Scientist: The nanobody covers a mostly helical surface of an HPt domain-containing protein, where hydrophobic side chains and glycines lie among polar and charged residues. Numbering runs sequentially along each chain, with no antibody scheme.

The target is: MARRDLSGAVEFSRLEDFTLNDALVIEEVLNLFQQQAQLWAPLLEASHEGWRDAAHTIKGAASGIGAMKLSELAHAAEHGDVEGAPTRLERLKTGLDEALMDVAAYLHELQLKSLKG

The starting binder is: QVQLQESGGGLVQAGGSLRLSCTTSGFIGSIQTLSWFRQAPGEEREFVGAILREVSFTYYADSVKGRFTISRDNAKNTFYLQMNSLKTEDTAVYYCAASKAFLIGDPPEDEYDYWGQGTQVTVSS

Predicted complex (target, then binder):
Amino acid sequence: MARRDLSGAVEFSRLEDFTLNDALVIEEVLNLFQQQAQLWAPLLEASHEGWRDAAHTIKGAASGIGAMKLSELAHAAEHGDVEGAPTRLERLKTGLDEALMDVAAYLHELQLKSLKG
Amino acid sequence: QVQLQESGGGLVQAGGSLRLSCTTSGFIGSIQTLSWFRQAPGEEREFVGAILREVSFTYYADSVKGRFTISRDNAKNTFYLQMNSLKTEDTAVYYCAASKAFLIGDPPEDEYDYWGQGTQVTVSS
């Protein structure tokens, strides 16, 4: 049973289609997503001057891996006013966490398949 | 701040080859995706191909797949577009663009953070 759609936060079929199911490339792209999330997450506070730029960057990365809800949350944060930023950024942080959970589960399954194969 | 500068454009006969360069400078460690775009007169700018920096994965628009190849030289901070089997339809201004995010597929132009000035490629029949 494929685990790629467990929560629905990430539609991994988009990444699989673009990479022609190259598991090594998929793993490297998703590892980069996890690595970059460590750079983005601290910036998602309205008190930081970089929150809009971080939201912009998350939007592109999320769309690329098929995390469409996350991309929409990032778009809303990027284009929203300063008064509403704390609320939008909390939703964005929640969406990022949900996408990271799906990414971690998918990567775990990929690694298990490589050990068997 | 990142700066991009294209070079290598020029006039070439149909069926010929040309290699474009995109030299990167500034805080280049933030770049995750480098792409080539092109714009013919009177047309919208269109995606040509991209490379993901950390993975060295490349992908291309259908119109150039099999004819164009993107590569990099990290020692020179330079990315290349090798264009083979050129057609008159490939005549355009070619731009390199970069994003701090890794981008896959055919992302909108507003996902790119930095743009070069462009270099003209003219393919004569």
């Amino acid at each position: 049973m494929a685990r790629r759609d467990l929560s629905g936060a990430v539609e991994f079929s988009r990444l699989e289609d673009f990479t022609l199911n190259d598991a090594l490339v998929i793993e490297e792209v998703l590892n980069l997503f996890q690595q970059q999330a460590q750079l983005w997450a601290p910036l998602l506070e309205a008190s930081h001057e970089g929150w809009r730029d971080a939201a912009h960057t998350i939007k592109g990365a999320a769309s690329g891996i098929g995390a469409m809800k996350l991309s929409e949350l990032a778009h809303a944060a990027e284009h929203g006013d300063v008064e509403g930023a704390p609320t939008r950024l909390e939703r964005l942080k929640t969406g990022l966490d949900e996408a990271l959970m799906d990414v971690a589960a998918y990567l775990h399954e990929l690694q298990l398949k490589s050990l068997k194969g | 701040q990142v700066q991009l500068q294209e070079s290598g454009g020029g006039l070439v006969q149909a069926g010929g080859s040309l290699r474009l360069s995109c030299t990167t400078s500034g805080f280049i460690g933030s770049i995750q995706t480098l792409s080539w775009f092109r714009q013919a007169p009177g047309e919208e700018r269109e995606f040509v191909g991209a490379i993901l920096r950390e993975v060295s994965f490349t992908y291309y628009a259908d119109s150039v797949k099999g004819r164009f190849t993107i590569s990099r030289d990290n020692a020179k901070n330079t990315f290349y577009l090798q264009m083979n089997s050129l057609k008159t339809e490939d005549t355009a201004v070619y731009y390199c663009a970069a994003s701090k995010a890794f981008l896959i597929g055919d992302p909108p132009e507003d996902e790119y953070d930095y743009w070069g000035q462009g270099t003209q490629v003219t393919v004569s029949s």

Colleague: Its CDR2 lies against target residues including Phe18, Val25 and Leu32. CDR3 shares that patch, extends over target Gly60 and Gly64, and forms salt bridges with target Lys59. All structures and binding effects here are predictions, not experimental findings.

Scientist: Does changing binder Leu103 to Ser leave binding unchanged?

Colleague: No, predicted binding goes down. Leu103 in CDR3 rests on target Gly60, and the mutant cannot be placed reliably. Glycine leaves the helix backbone exposed, and a small polar serine probably covers it poorly.

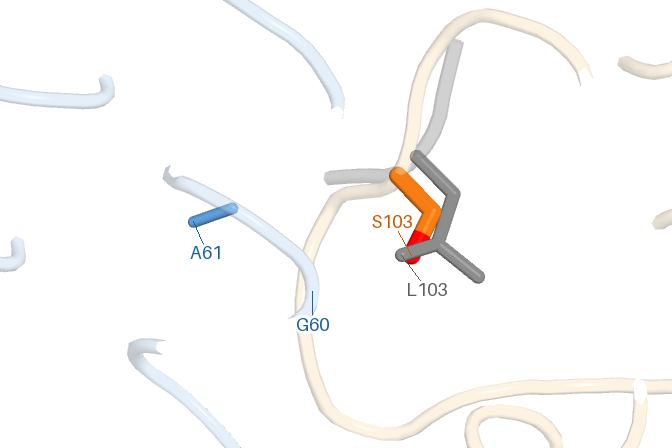
Binder Leu103 to Ser, with the old side chain gray, the new one orange, and target Gly60 and Ala61 blue. Only one of the repeated predictions is pictured each time, with dashes for its possible hydrogen bonds; some don't hold up in repeat predictions, and the text doesn't count them.

Scientist: Would you expect Lys100 to Thr with Leu103 to Thr to loosen the binder's hold?

Colleague: Yes, the modelled hold loosens. These CDR3 residues originally graze target Thr57 and cover Gly60, respectively. The mutant has no dependable pose, and the substitutions' effects cannot be separated.

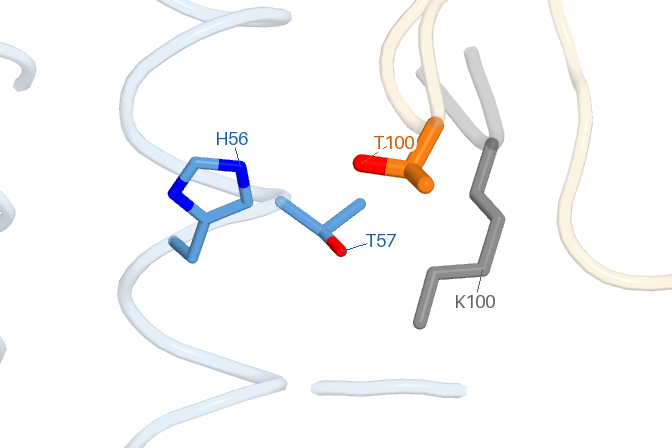
Binder Lys100 to Thr beside target His56 and Thr57.

Scientist: With Phe57 to Leu, would the binder hold on more firmly?

Colleague: No, about as firmly in the prediction, so Phe57 stays. Its CDR2 ring lies against target Phe18, Thr19 and Val25, whereas leucine only brushes Phe18, Val25 and Val29. New contacts may compensate: a backbone hydrogen bond between binder Ser56 and target Glu28, and a salt bridge from binder Lys100 to target Asp53.

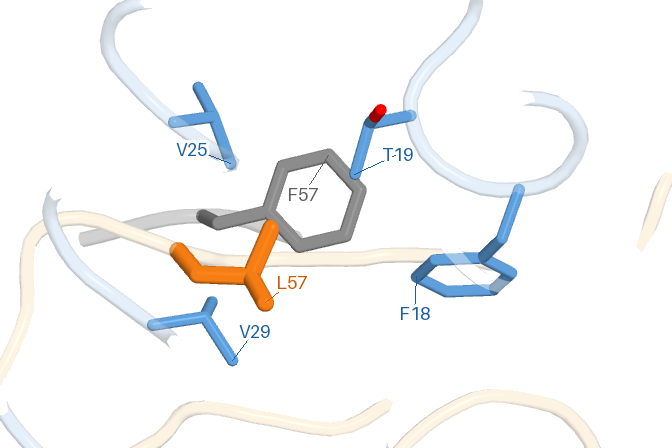
Binder Phe57 to Leu with target Phe18, Thr19, Val25 and Val29.

Scientist: I'm considering ordering the Leu52 to Thr mutant. Does it bind better or worse?

Colleague: Worse, by prediction. Leu52 in CDR2 just reaches target Val29, and the mutant's placement is uncertain. So light a contact hardly explains the loss, though leucine may help shape the loop.

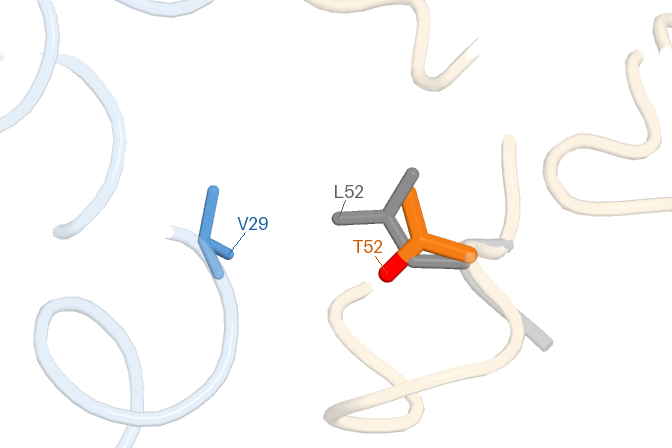
Binder Leu52 to Thr near target Val29, with the mutant overlaid on the earlier pose.

Scientist: Is binding unchanged by Phe57 to Arg together with Phe102 to Val?

Colleague: No, computed binding falls sharply, and no convincing pose emerges. The binder loses both the ring over target Phe18 and the CDR3 ring against target Val29, Leu32, Phe33, Ala61 and Ile65. This pair cannot tell us which substitution is responsible.

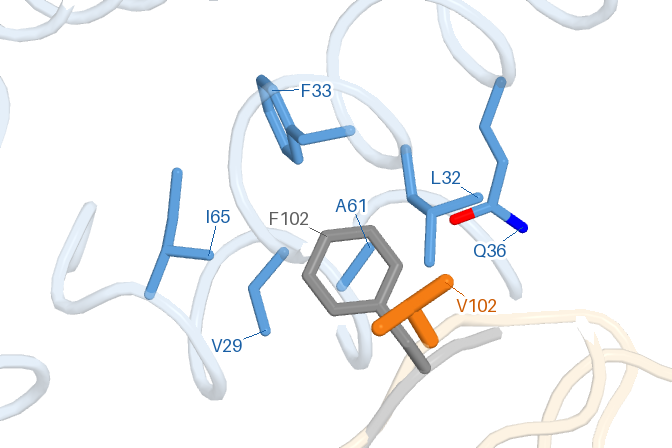
Binder Phe102 to Val among target Val29, Leu32, Phe33, Ala61 and Ile65.

Scientist: Would Ser56 to Asp with Ile104 to Leu loosen the hold?

Colleague: No, the predicted hold tightens, and this becomes the working design. Asp56 in CDR2 grazes target Glu28, where serine has no steady contact. In CDR3, Leu104 keeps isoleucine's packing with target Phe18 and Gly64 but gives up Val29, which binder Val55 picks up. The fit may be better, but neither substitution earns the credit alone.

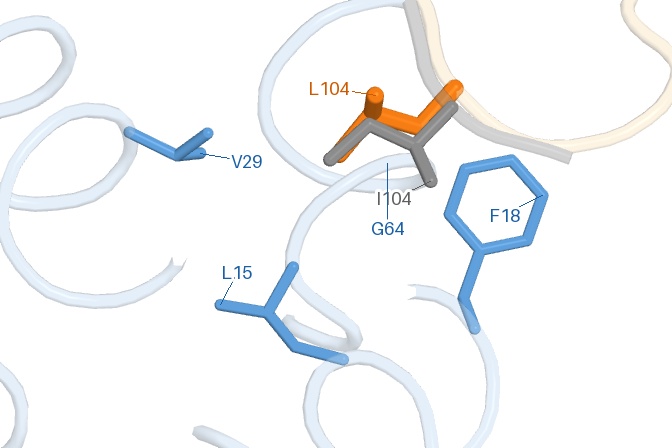
Binder Ile104 to Leu with target Leu15, Phe18, Val29 and Gly64.

Scientist: Would Leu104 to Gln give a firmer grip?

Colleague: No, the modelled grip is far weaker. Leucine sits against target Phe18 and Gly64, while the mutant lacks a reliable pose. A polar amide probably sheds water there without finding good hydrogen-bond partners.

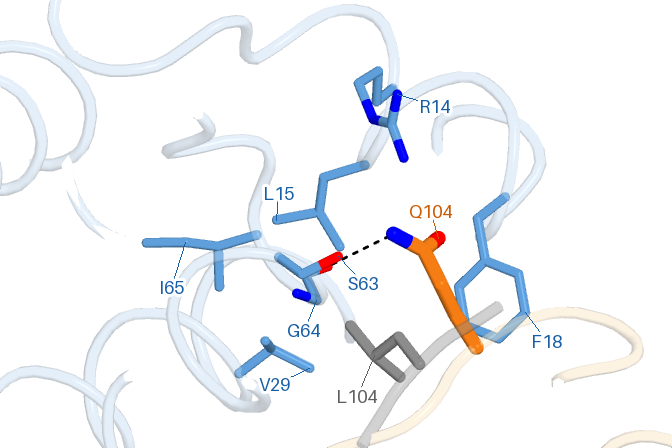
Binder Leu104 to Gln near target Leu15, Phe18, Val29 and Gly64.

Scientist: Is Glu54 to Lys a better or worse one to order than the working design?

Colleague: Worse; expected binding drops. Glu54 in CDR2 leans on target Leu32, which lysine scarcely reaches. Lost packing may matter, as may the reversed charge.

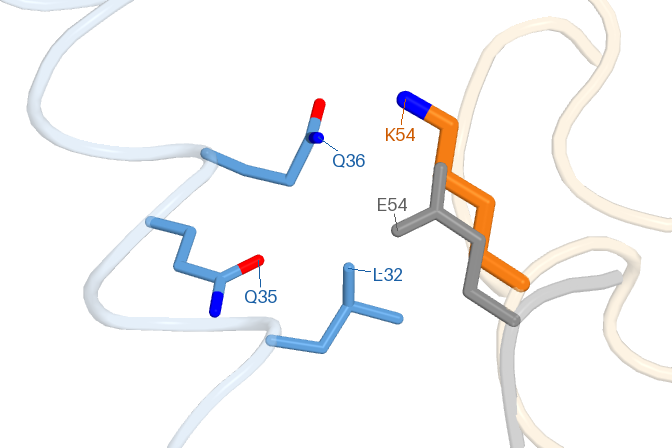
Binder Glu54 to Lys beside target Leu32, Gln35 and Gln36.

Scientist: Does Gly105 to Met leave binding where it is?

Colleague: No, predicted binding goes up, and Met105 joins the working design. Glycine at this CDR3 position only skims target Phe18. Methionine lies against both Arg14 and Phe18, and binder Leu104 now reaches target Val29. A flexible, nonpolar side chain plausibly covers surface that glycine leaves bare.

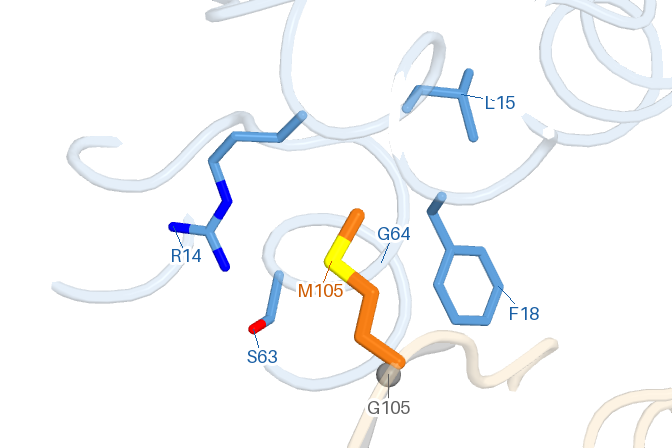
Binder Gly105 to Met with target Arg14, Leu15 and Phe18.

Scientist: Would you expect Val55 to Ile to loosen the hold?

Colleague: No, the computed hold is about the same, so Val55 stays. Both side chains meet target Glu28 and Val29 from CDR2, although binder Phe102 loses its packing with Val29. The extra carbon seems tolerated without adding anything.

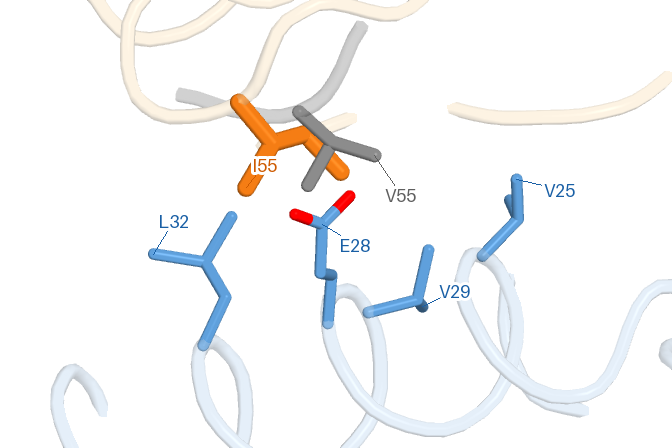
Binder Val55 to Ile beside target Val25, Glu28, Val29 and Leu32.

Scientist: With Gln32 to Thr, would the binder hold on more firmly?

Colleague: No, far less firmly in the prediction. Gln32 in CDR1 lightly touches target Leu32 and Gln36. Threonine hydrogen-bonds to Gln36, but packing is lost between binder Glu54 and target Leu32, and between binder Leu104 and target Val29. Those losses may outweigh the bond.

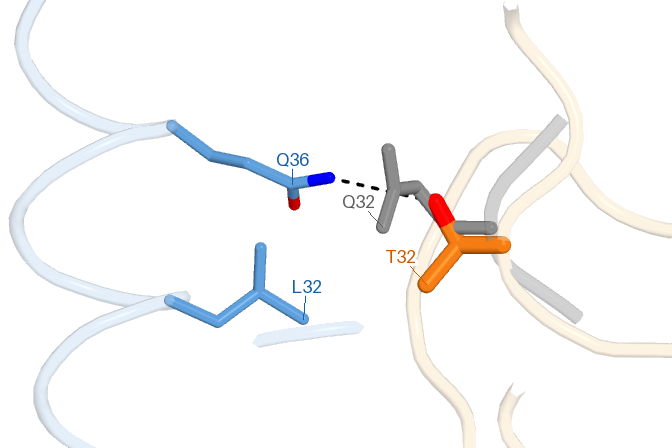
Binder Gln32 to Thr with target Leu32 and Gln36.

Scientist: Suppose I order Leu104 to Thr with Met105 to Trp. Better or worse?

Colleague: Far worse, as modelled. Trp105 keeps methionine's contacts and adds target Gly64 and Gly66, while Thr104 hydrogen-bonds to the Gly64 backbone. However, binder positions 104 and 55 both stop packing against target Val29. That may be the cost, though neither substitution is isolated.

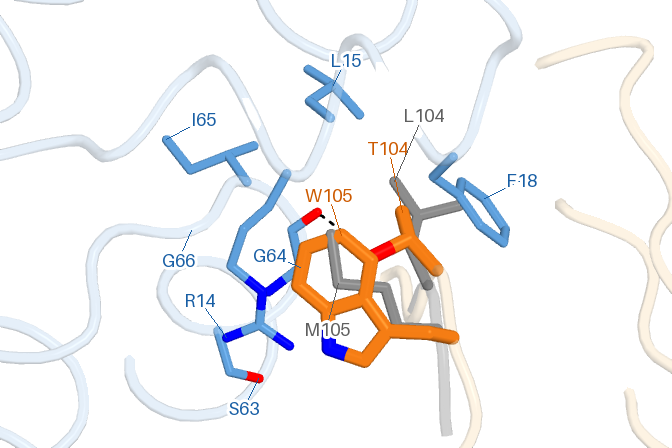
Binder Met105 to Trp and Leu104 to Thr with target Arg14, Phe18, Gly64 and Gly66.

Scientist: Does binder Gln32 to Asn leave binding unchanged?

Colleague: No, predicted binding drops steeply. Like threonine, asparagine replaces glutamine's light contacts with a hydrogen bond to target Gln36, and binder Leu104 again loses target Val29. Perhaps a shorter side chain makes that bond only by shifting the binder.

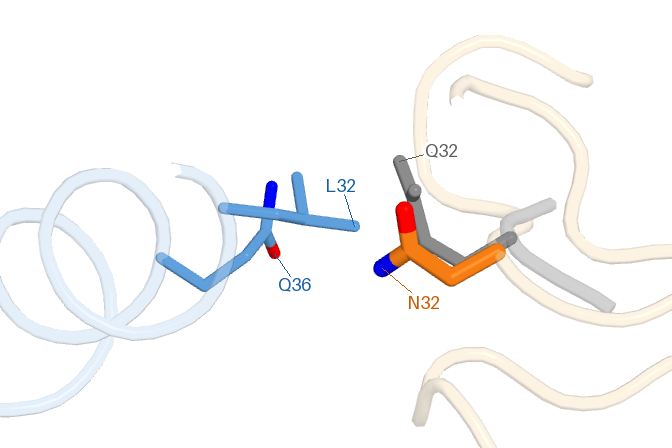
Binder Gln32 to Asn with target Leu32 and Gln36.

Scientist: Would Leu104 to Thr with Asp110 to Lys weaken the hold?

Colleague: Yes, the computed hold weakens greatly. Thr104 again trades packing with target Val29 for a bond to the Gly64 backbone. Asp110 in CDR3 has a salt bridge with target Lys59 and a backbone hydrogen bond with His56, whereas lysine merely brushes His56. Lost packing and charge repulsion could both contribute.

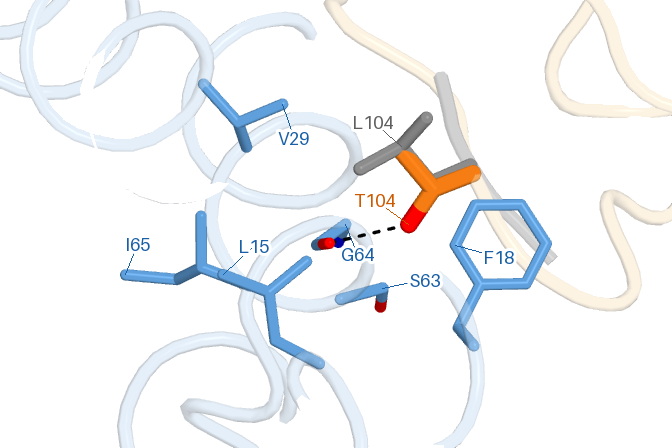
Binder Leu104 to Thr near target Phe18, Val29 and Gly64.

Scientist: Would Val55 to Tyr make the grip firmer?

Colleague: No, it is predicted to be much weaker. Tyrosine leaves valine's place on target Glu28 and Val29 to lie against Leu32 and hydrogen-bond to Gln35. Binder Glu54 and Ala101 lose their packing with target Leu32 and Thr57, respectively. Since isoleucine is tolerated, the ring is probably too bulky.

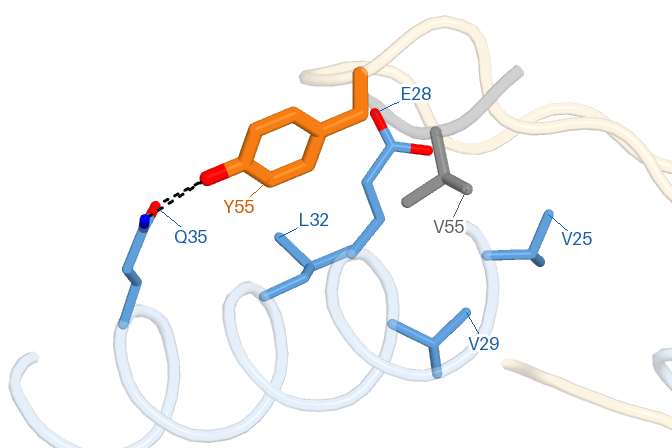
Binder Val55 to Tyr with target Glu28, Val29, Leu32 and Gln35.

Scientist: What about ordering Phe102 to Val alone? Is it better or worse than the working design?

Colleague: Far better in predicted binding, so Val102 is carried forward. Phenylalanine's close packing gives way to light touches on target Val29, Leu32, Gln36, Gly60, Ala61 and Gly64. Meanwhile, binder Val55 gains target Val25, and binder Ala101 gains target Ala61. The smaller residue may let its neighbours settle. This casts suspicion on Arg57 in the earlier pair, although the rest of the binder also differs.

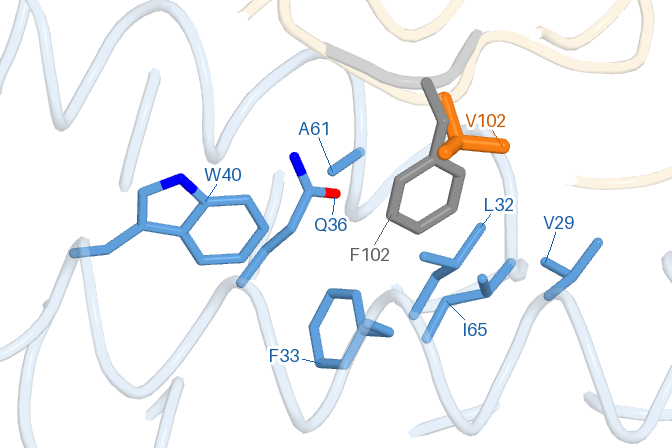
Binder Phe102 to Val among target Val29, Leu32, Phe33, Gln36 and Ala61.

Scientist: Does Glu54 to Val with Leu104 to Ile leave binding unchanged?

Colleague: No, modelled binding falls a long way. Binder position 54 moves from target Leu32 to Glu28, and position 104 exchanges target Val29 for Leu15. Binder Gln32 gains target Leu32, but binder Val55 loses Val29. Uncovering Val29 is a plausible cause, which cannot be assigned to either substitution.

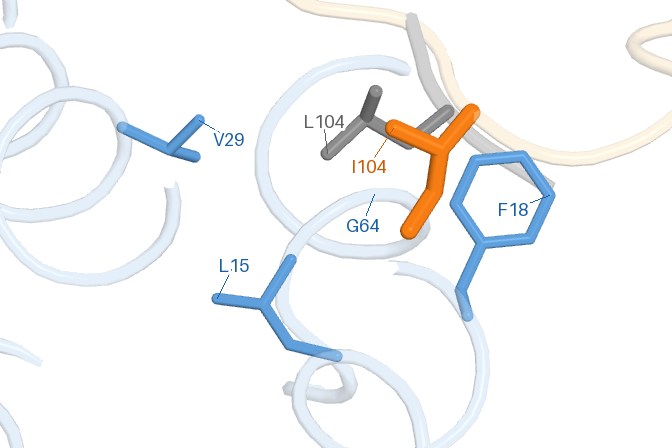
Binder Leu104 to Ile with target Leu15, Phe18, Val29 and Gly64.

Scientist: Would you expect Leu103 to Ile to loosen the hold?

Colleague: Yes, the predicted hold loosens, so Leu103 stays. Both side chains cover target Gly60, and binder Gln32 and Val102 even gain packing with target Leu32. The contacts don't explain this result.

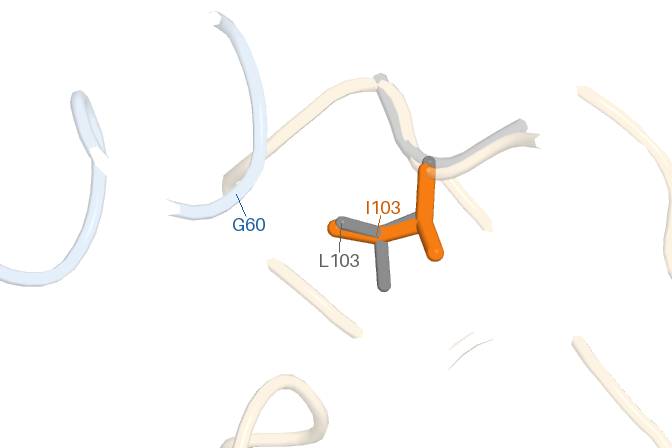
Binder Leu103 to Ile beside target Gly60.

Scientist: Which design comes out best overall?

Colleague: The one carrying Ser56 to Asp, Phe102 to Val, Ile104 to Leu and Gly105 to Met. It is predicted to bind far better than the start, with a confidently modelled interface.

Its sequence is: QVQLQESGGGLVQAGGSLRLSCTTSGFIGSIQTLSWFRQAPGEEREFVGAILREVDFTYYADSVKGRFTISRDNAKNTFYLQMNSLKTEDTAVYYCAASKAVLLMDPPEDEYDYWGQGTQVTVSS

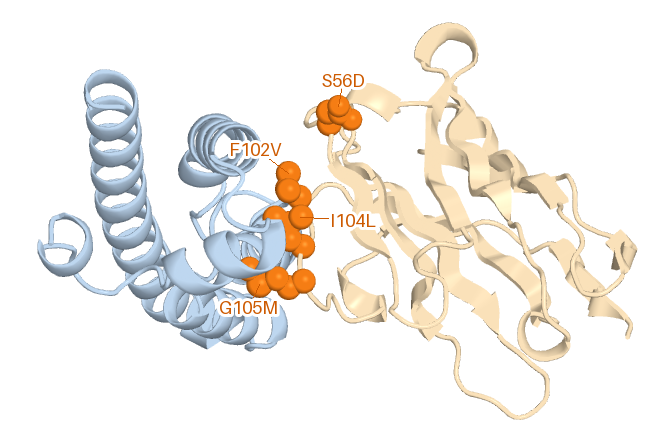
The whole final complex, with the target pale blue, the binder pale orange, and side chains that differ from the start as orange spheres.

Scientist: So what does this target want from a binder?

Colleague: The predictions favor well-fitted nonpolar cover over target Phe18, Val25 and Val29. The binder supplies it with valine or isoleucine at 55, phenylalanine or leucine at 57, leucine at 104 and methionine at 105, while its Tyr59 also meets Phe18. Around target Gly60 and Ala61, they favor valine over phenylalanine at binder position 102, between Ala101 and Leu103.

Among polar residues, the favored binder keeps Gln32, Glu54 against target Leu32, Asp110 and Glu111 paired with target Lys59, and Asp113 hydrogen-bonded to target His56. The predictions argue against polar residues at binder positions 103 and 104, isoleucine at 103, threonine at 52, lysine at 54, a bulky ring at 55 and shorter polar residues at 32. They also caution against gaining a hydrogen bond at the expense of packing over target Val29.